User: The target is PTS sugar transporter subunit IIA from Oceanobacillus.

Target sequence: MLKEYLQSNLVFKNIECESFKDVLAAVSEKLVELSFVSEEFEEALLIREKDYPTGLLLNGYTAAIPHGGAEFVKKDFISVVTLKNPIVMNRMDNPEETLTVDTLFILGFGSSDLHLTALRQLMEIIQNKETMEQIKNGKELQTLI

Starting antibody Fv, numbered sequentially along each chain: VH: EVQLQQSGPELVQPGASVKISCKTSGYNFTYYLTHWVKQSHGKSLEWIGGILPYGGETSYKQSFKDKATLTVDKSSSTAYMELNSLTSEDSAVYYCATWSTQYWGQGTLVTVSA VL: DILLTQSPAILSVSPGERVSFSCRASQSVENSLHWFQQRINGSPRLLIEYANNLLSGIPSRFSGSGSGTDFTLTINSVESEDIADYYCQQDEDIRLTFGSGTKLEIK

Predicted starting complex, target first:
Amino acid sequence: MLKEYLQSNLVFKNIECESFKDVLAAVSEKLVELSFVSEEFEEALLIREKDYPTGLLLNGYTAAIPHGGAEFVKKDFISVVTLKNPIVMNRMDNPEETLTVDTLFILGFGSSDLHLTALRQLMEIIQNKETMEQIKNGKELQTLI
Amino acid sequence: EVQLQQSGPELVQPGASVKISCKTSGYNFTYYLTHWVKQSHGKSLEWIGGILPYGGETSYKQSFKDKATLTVDKSSSTAYMELNSLTSEDSAVYYCATWSTQYWGQGTLVTVSA
Amino acid sequence: DILLTQSPAILSVSPGERVSFSCRASQSVENSLHWFQQRINGSPRLLIEYANNLLSGIPSRFSGSGSGTDFTLTINSVESEDIADYYCQQDEDIRLTFGSGTKLEIK
């Protein structure tokens, strides 16, 4: 199921960003250009991340899964972003604490049930540390699953 | 070790409500969806719904949308299911399960009797 | 919702026999089909995940096969401890469904 929402033109490898806002600006520009989202998506996700942070503390590594803006999604997608230098994000399970992430999975789904299905499957995949290491080393997730 | 510990059995009258708890440990409760499942005596398992503790997002089987309400308490890693307007047809064992359905609670027997 | 049809409703076999349980889905679930054992008064116990992956701690006499719409659980040589109900379950999406079950009886 996830594989159909992963595309090479939505993979951002080893990019330089100083904050989540910078990441979202770069990714949203491409998403708008490719007609995956409307322009309002960027601000919707920025607000949602502030209210409901998505930083994950996993077993010996971190990641983030920013998502939201369902009403602004034209085509369902998952965008995979790896960063040259980690950025600070707040923790999902303890929002007042921070962690650093260098790998983000940005999700846009218009359907609530499809969104929950995608999150369930993605969380199962990213628990595999070897898979995460391969993504950090430039492999695209859709080729690993 | 992953564990789901459910609250004890309930004996209730028709028309009442009951709230079943499912306390989890051994994994990060906030990250992962919790499923709820009904099993009437001698019958198969029936999915009621699921809840993602992170944002409280829910999905329900249509037949349970007016019967069950799923909530969470993230600070105690506990999921809850409230069943309202109970009838004899609601008498069953109710289970919580992890998102992978590998780990299940021990079940909570609800008996609705006049 | 995706309907799972299990057959037969009851299997009655002698110890040591090979037995197979059938599960048919109303539409493709790819490999998102799982098998459970439930003994009397017990919680469901996951045996096989993703059609054919045996969980740790489950005896090797259990195996699963199939994809898409047709799935089979097999016990190579039935033992008395295998007396139970067996269910298939799909999770192709968030909305789980379960088959009606097959009761295994040992002669």

Expert: All structures and binding effects here are computed predictions, not measurements.

User: Is a variant with heavy tyrosine 32 to glycine, heavy tryptophan 99 to alanine and light isoleucine 94 to aspartate a gain or a loss?

Expert: A large predicted loss. In the parent, heavy Tyr32 touches target Met123 and hydrogen-bonds to Gln127, while light Ile94 rests against target Asp113 and Leu116. Heavy Trp99 has no stable target contact. The variant cannot be placed reliably, but lost packing or repulsion from target Asp113 could contribute.

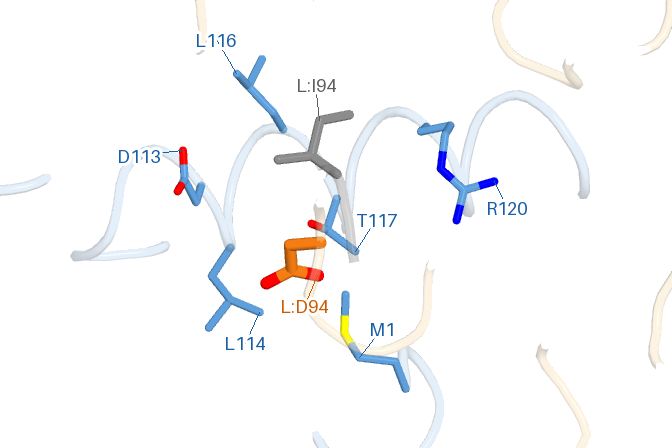
Light isoleucine 94 to aspartate on the parent's pose, with the old side chain gray, the new orange, and target residues including Asp113 and Leu116 blue. In every panel, a dashed line is a polar contact in that particular model; the description keeps to bonds found in a majority of the models.

User: What verdict would you give light tyrosine 50 to alanine, aspartate 91 to methionine and arginine 95 to glycine?

Expert: Unfavourable; predicted binding falls sharply. The substitutions remove, respectively, a hydrogen bond to target Glu124 and salt bridges to target Arg120 and Asp113. A new backbone hydrogen bond from light Asp93 to target Arg120 apparently cannot compensate.

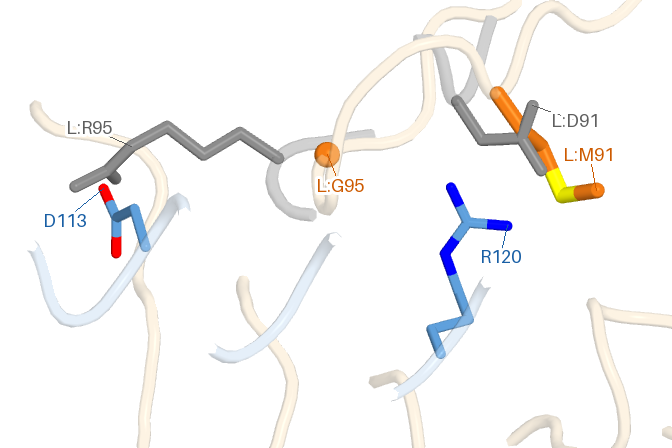
Light aspartate 91 to methionine and arginine 95 to glycine, with target Asp113 and Arg120.

User: What would you expect from heavy glycine 55 to serine?

Expert: Expect stronger binding, probably. Glycine grazes target Tyr52, and serine also brushes Arg48, but such faint contacts do not explain the gain. This variant becomes the parent.

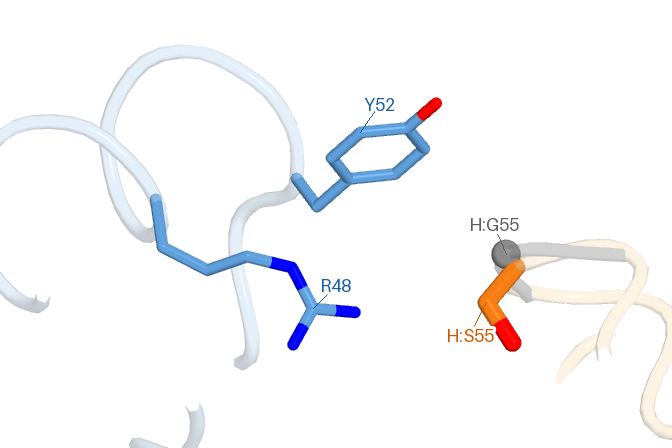
Heavy glycine 55 to serine, with target Arg48 and Tyr52.

User: Do heavy leucine 52 to methionine, threonine 58 to aspartate and serine 59 to arginine make a gain or a loss?

Expert: A large computed loss. Heavy Arg59 replaces a hydrogen bond to target Asp113 with a salt bridge and reaches Ser112 and Leu116. However, heavy Met52 loosens leucine's packing against target Leu116, and heavy Asp58 loses a faint contact there. A poorer fit may outweigh the added bonds.

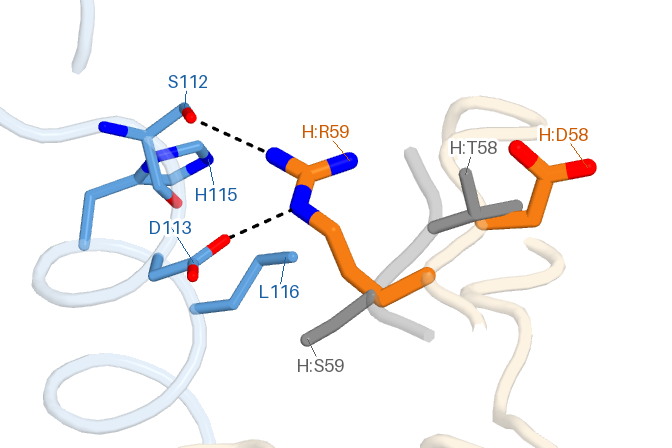
Heavy serine 59 to arginine and threonine 58 to aspartate, with target Ser112, Asp113 and Leu116.

User: What is your verdict on heavy leucine 52 to histidine alone?

Expert: Unfavourable; modelled binding drops steeply. Leucine lies against target Leu116, while histidine yields no dependable complex. Together with the methionine variant, this suggests that a branched, nonpolar side chain fits here.

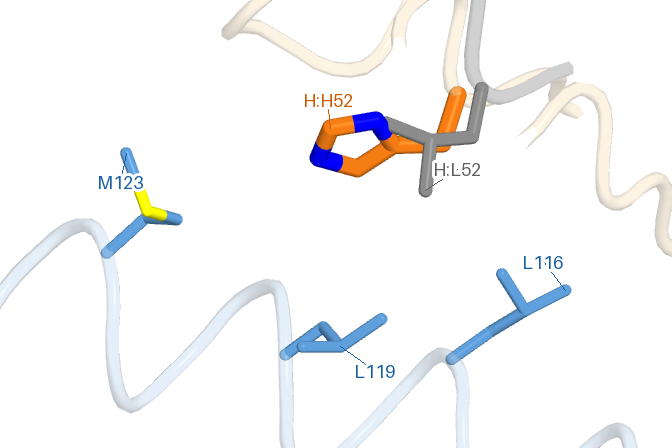
Heavy leucine 52 to histidine on the parent's pose, with target Leu116, Leu119 and Met123.

User: What would you expect from heavy tyrosine 31 to lysine?

Expert: Expect much weaker binding. The tyrosine nestles among target Leu56, Leu58, Met92, Asp93 and Met123 and hydrogen-bonds to the Leu57 backbone. The variant's placement is uncertain, but a flexible, charged side chain probably suits this largely hydrophobic patch poorly.

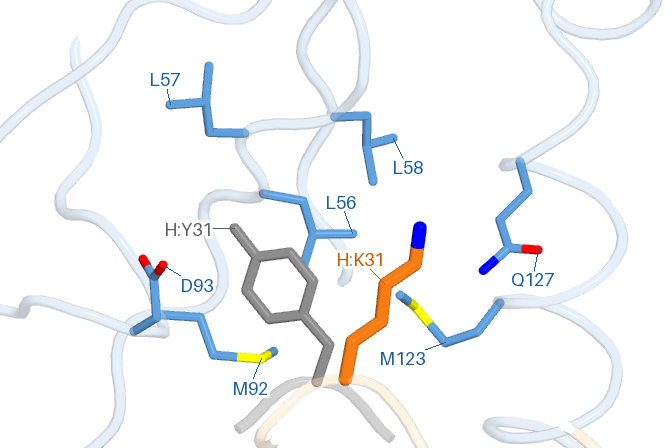
Heavy tyrosine 31 to lysine on the parent's pose, with target Leu56, Leu57, Met92 and Met123.

User: Is heavy tyrosine 54 to lysine a gain or a loss?

Expert: A large predicted loss. The parent's ring sits against target Tyr52, His67 and Met92, with a hydrogen bond to the Tyr52 backbone. No trustworthy arrangement emerges with lysine, perhaps because it lacks that broad, flat surface.

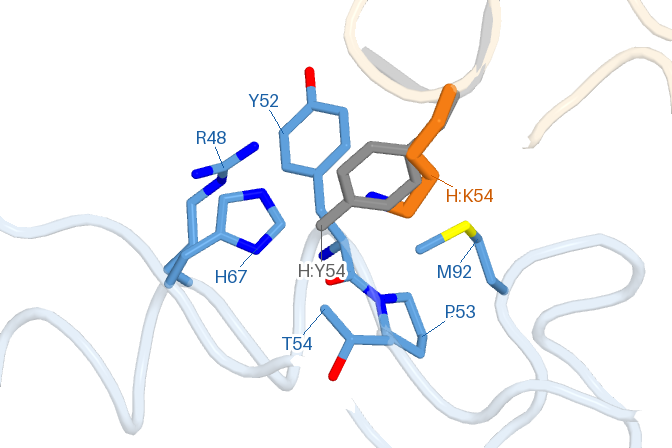
Heavy tyrosine 54 to lysine on the parent's pose, with target Tyr52, His67 and Met92.

User: How would you judge heavy leucine 33 to phenylalanine, heavy serine 100 to asparagine and light aspartate 93 to threonine?

Expert: Favourable; predicted binding goes up. Heavy Phe33 reaches target Leu116, where leucine made no lasting contact. Heavy position 100 stays disengaged, and light position 93 still skims target Thr117 and Arg120. Added hydrophobic packing is plausible as a cause, though no substitution is isolated. All three carry into the new parent.

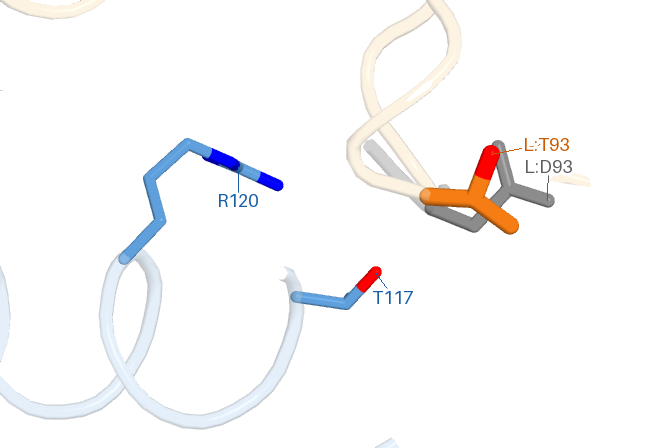
Light aspartate 93 to threonine, with target Thr117 and Arg120.

User: What would you expect from heavy tyrosine 54 to phenylalanine, light threonine 93 to tyrosine and light arginine 95 to threonine?

Expert: Expect weaker binding, likely. Heavy Phe54 keeps the ring packing but, lacking a hydroxyl, loses hydrogen bonds to target Arg48 and Tyr52. Light Thr95 gives up the salt bridge to target Asp113. These losses seem to outweigh light Tyr93's new packing against target Met1 and Thr117.

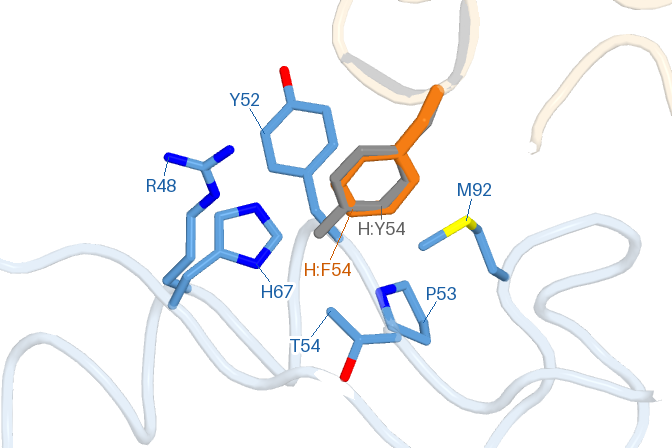
Heavy tyrosine 54 to phenylalanine, with target Arg48, Tyr52 and His67.

User: Gain or loss for heavy phenylalanine 33 to tryptophan, heavy asparagine 100 to tyrosine and light glutamate 92 to isoleucine?

Expert: A large modelled loss. Heavy Trp33 still meets target Leu116, heavy Tyr100 newly engages target Arg120 and Glu124, and light Ile92's backbone bonds to target Gln121. Yet target Asp113 loses its hydrogen bond with heavy Ser59 and its packing with light Ile94 and Arg95. The extra bulk may shift the interface.

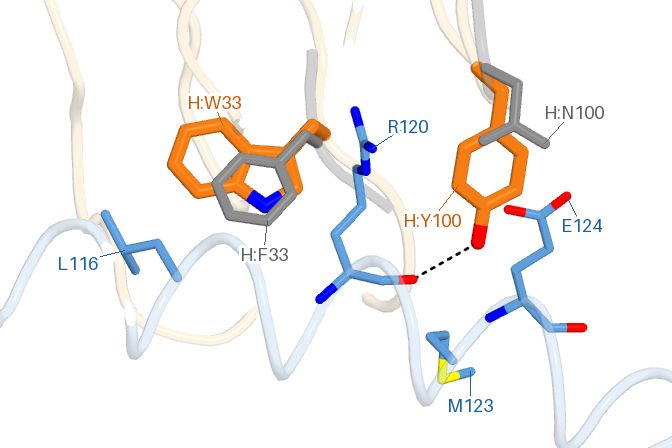
Heavy asparagine 100 to tyrosine and phenylalanine 33 to tryptophan, with target Leu116, Arg120 and Glu124.

User: What verdict would you give light tyrosine 50 to lysine?

Expert: Neutral; predicted binding is about flat. Tyrosine's hydrogen bond and packing with target Glu124 give way to a salt bridge, apparently an even trade. The parent keeps tyrosine.

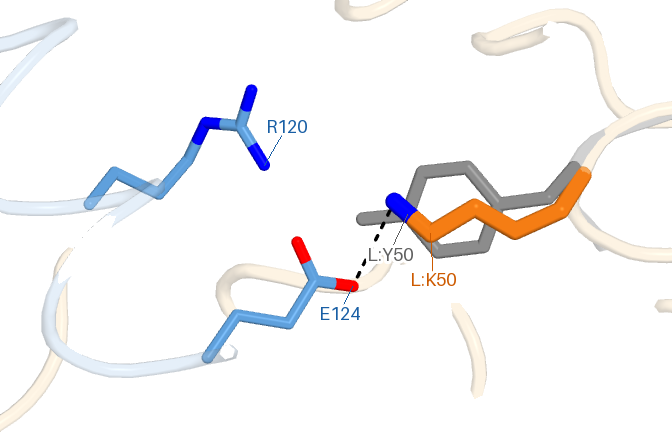
Light tyrosine 50 to lysine, with target Arg120 and Glu124.

User: What would you expect from light glutamate 30 to aspartate, tyrosine 50 to aspartate and isoleucine 94 to leucine?

Expert: Expect weaker binding. Light Asp30 loses a glancing contact with target Met1. Light Asp50 no longer holds target Glu124, which now lies near the similarly negative light Asp91. Light Leu94 keeps its backbone bond and its contact with target Leu116, but loses packing against target Asp113, Thr117 and Arg120. Both charge and shape may contribute.

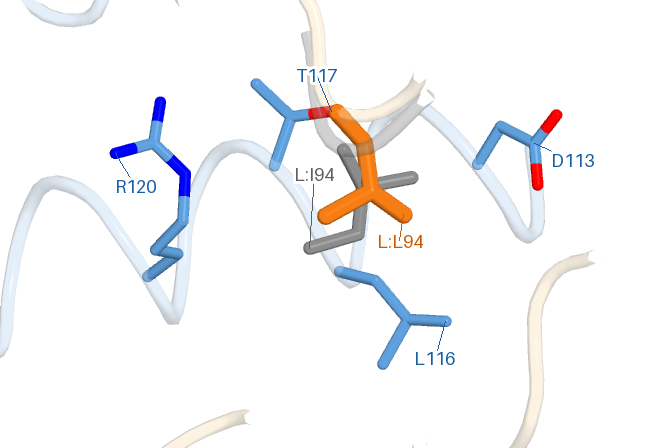
Light isoleucine 94 to leucine, with target Asp113, Leu116, Thr117 and Arg120.

User: Is light threonine 93 to isoleucine a gain or a loss?

Expert: Seemingly neither; a predicted wash. Threonine only grazes target Thr117 and Arg120, and isoleucine just Thr117, so little seems to depend on either. The parent stays.

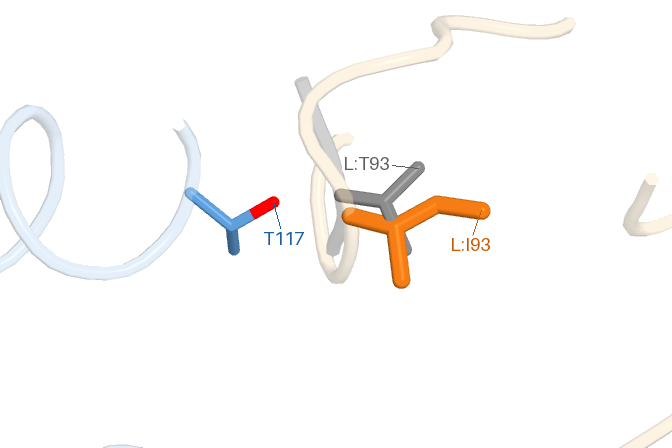
Light threonine 93 to isoleucine, with target Thr117.

User: What is your verdict on light tyrosine 50 to arginine?

Expert: Neutral; computed binding hardly moves. Like lysine, arginine exchanges tyrosine's contacts for a salt bridge with target Glu124, suggesting that either way of engaging this acid serves. The parent is unchanged.

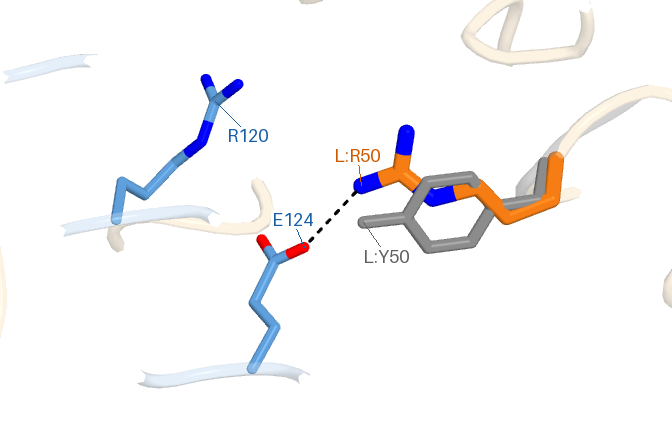
Light tyrosine 50 to arginine, with target Arg120 and Glu124.

User: Which design comes out best, and what does this target want?

Expert: The best combines heavy glycine 55 to serine, leucine 33 to phenylalanine and serine 100 to asparagine with light aspartate 93 to threonine. Its interface is confidently modelled, and its predicted binding is far better than the starting design's.

Final sequence: VH: EVQLQQSGPELVQPGASVKISCKTSGYNFTYYFTHWVKQSHGKSLEWIGGILPYSGETSYKQSFKDKATLTVDKSSSTAYMELNSLTSEDSAVYYCATWNTQYWGQGTLVTVSA VL: DILLTQSPAILSVSPGERVSFSCRASQSVENSLHWFQQRINGSPRLLIEYANNLLSGIPSRFSGSGSGTDFTLTINSVESEDIADYYCQQDETIRLTFGSGTKLEIK

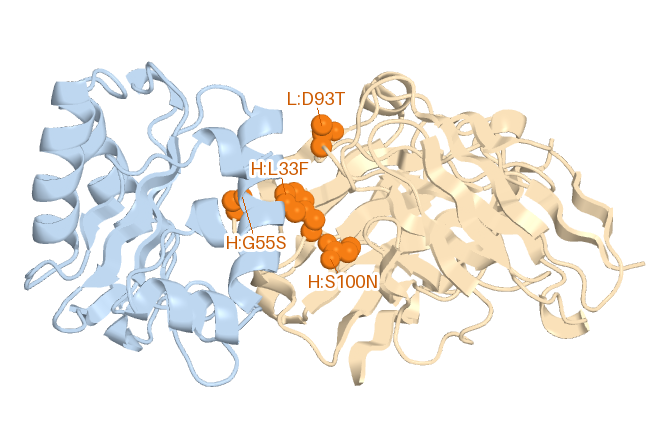
The final complex, with the target pale blue, the binder pale orange and the substituted side chains as orange spheres.

The predictions favour tyrosines at heavy 31 and 54, pairing ring packing around target Met92 with hydrogen bonds to the target backbone, and serine over glycine at heavy 55. Near target Leu116, they favour well-fitting hydrophobic residues: heavy Phe33 and light Ile94, with leucine retained at heavy 52.

The target's charged helix appears to want complementary partners: light Asp91 for target Arg120, light Arg95 and heavy Ser59 for target Asp113, and tyrosine, lysine or arginine at light 50 for target Glu124.

The predictions argue against lysine at heavy 31 or 54 and histidine at heavy 52. Less directly, the combined variants warn against removing salt bridges, placing acids at light 50 or 94, and adding bulk that gains contacts while disturbing existing ones.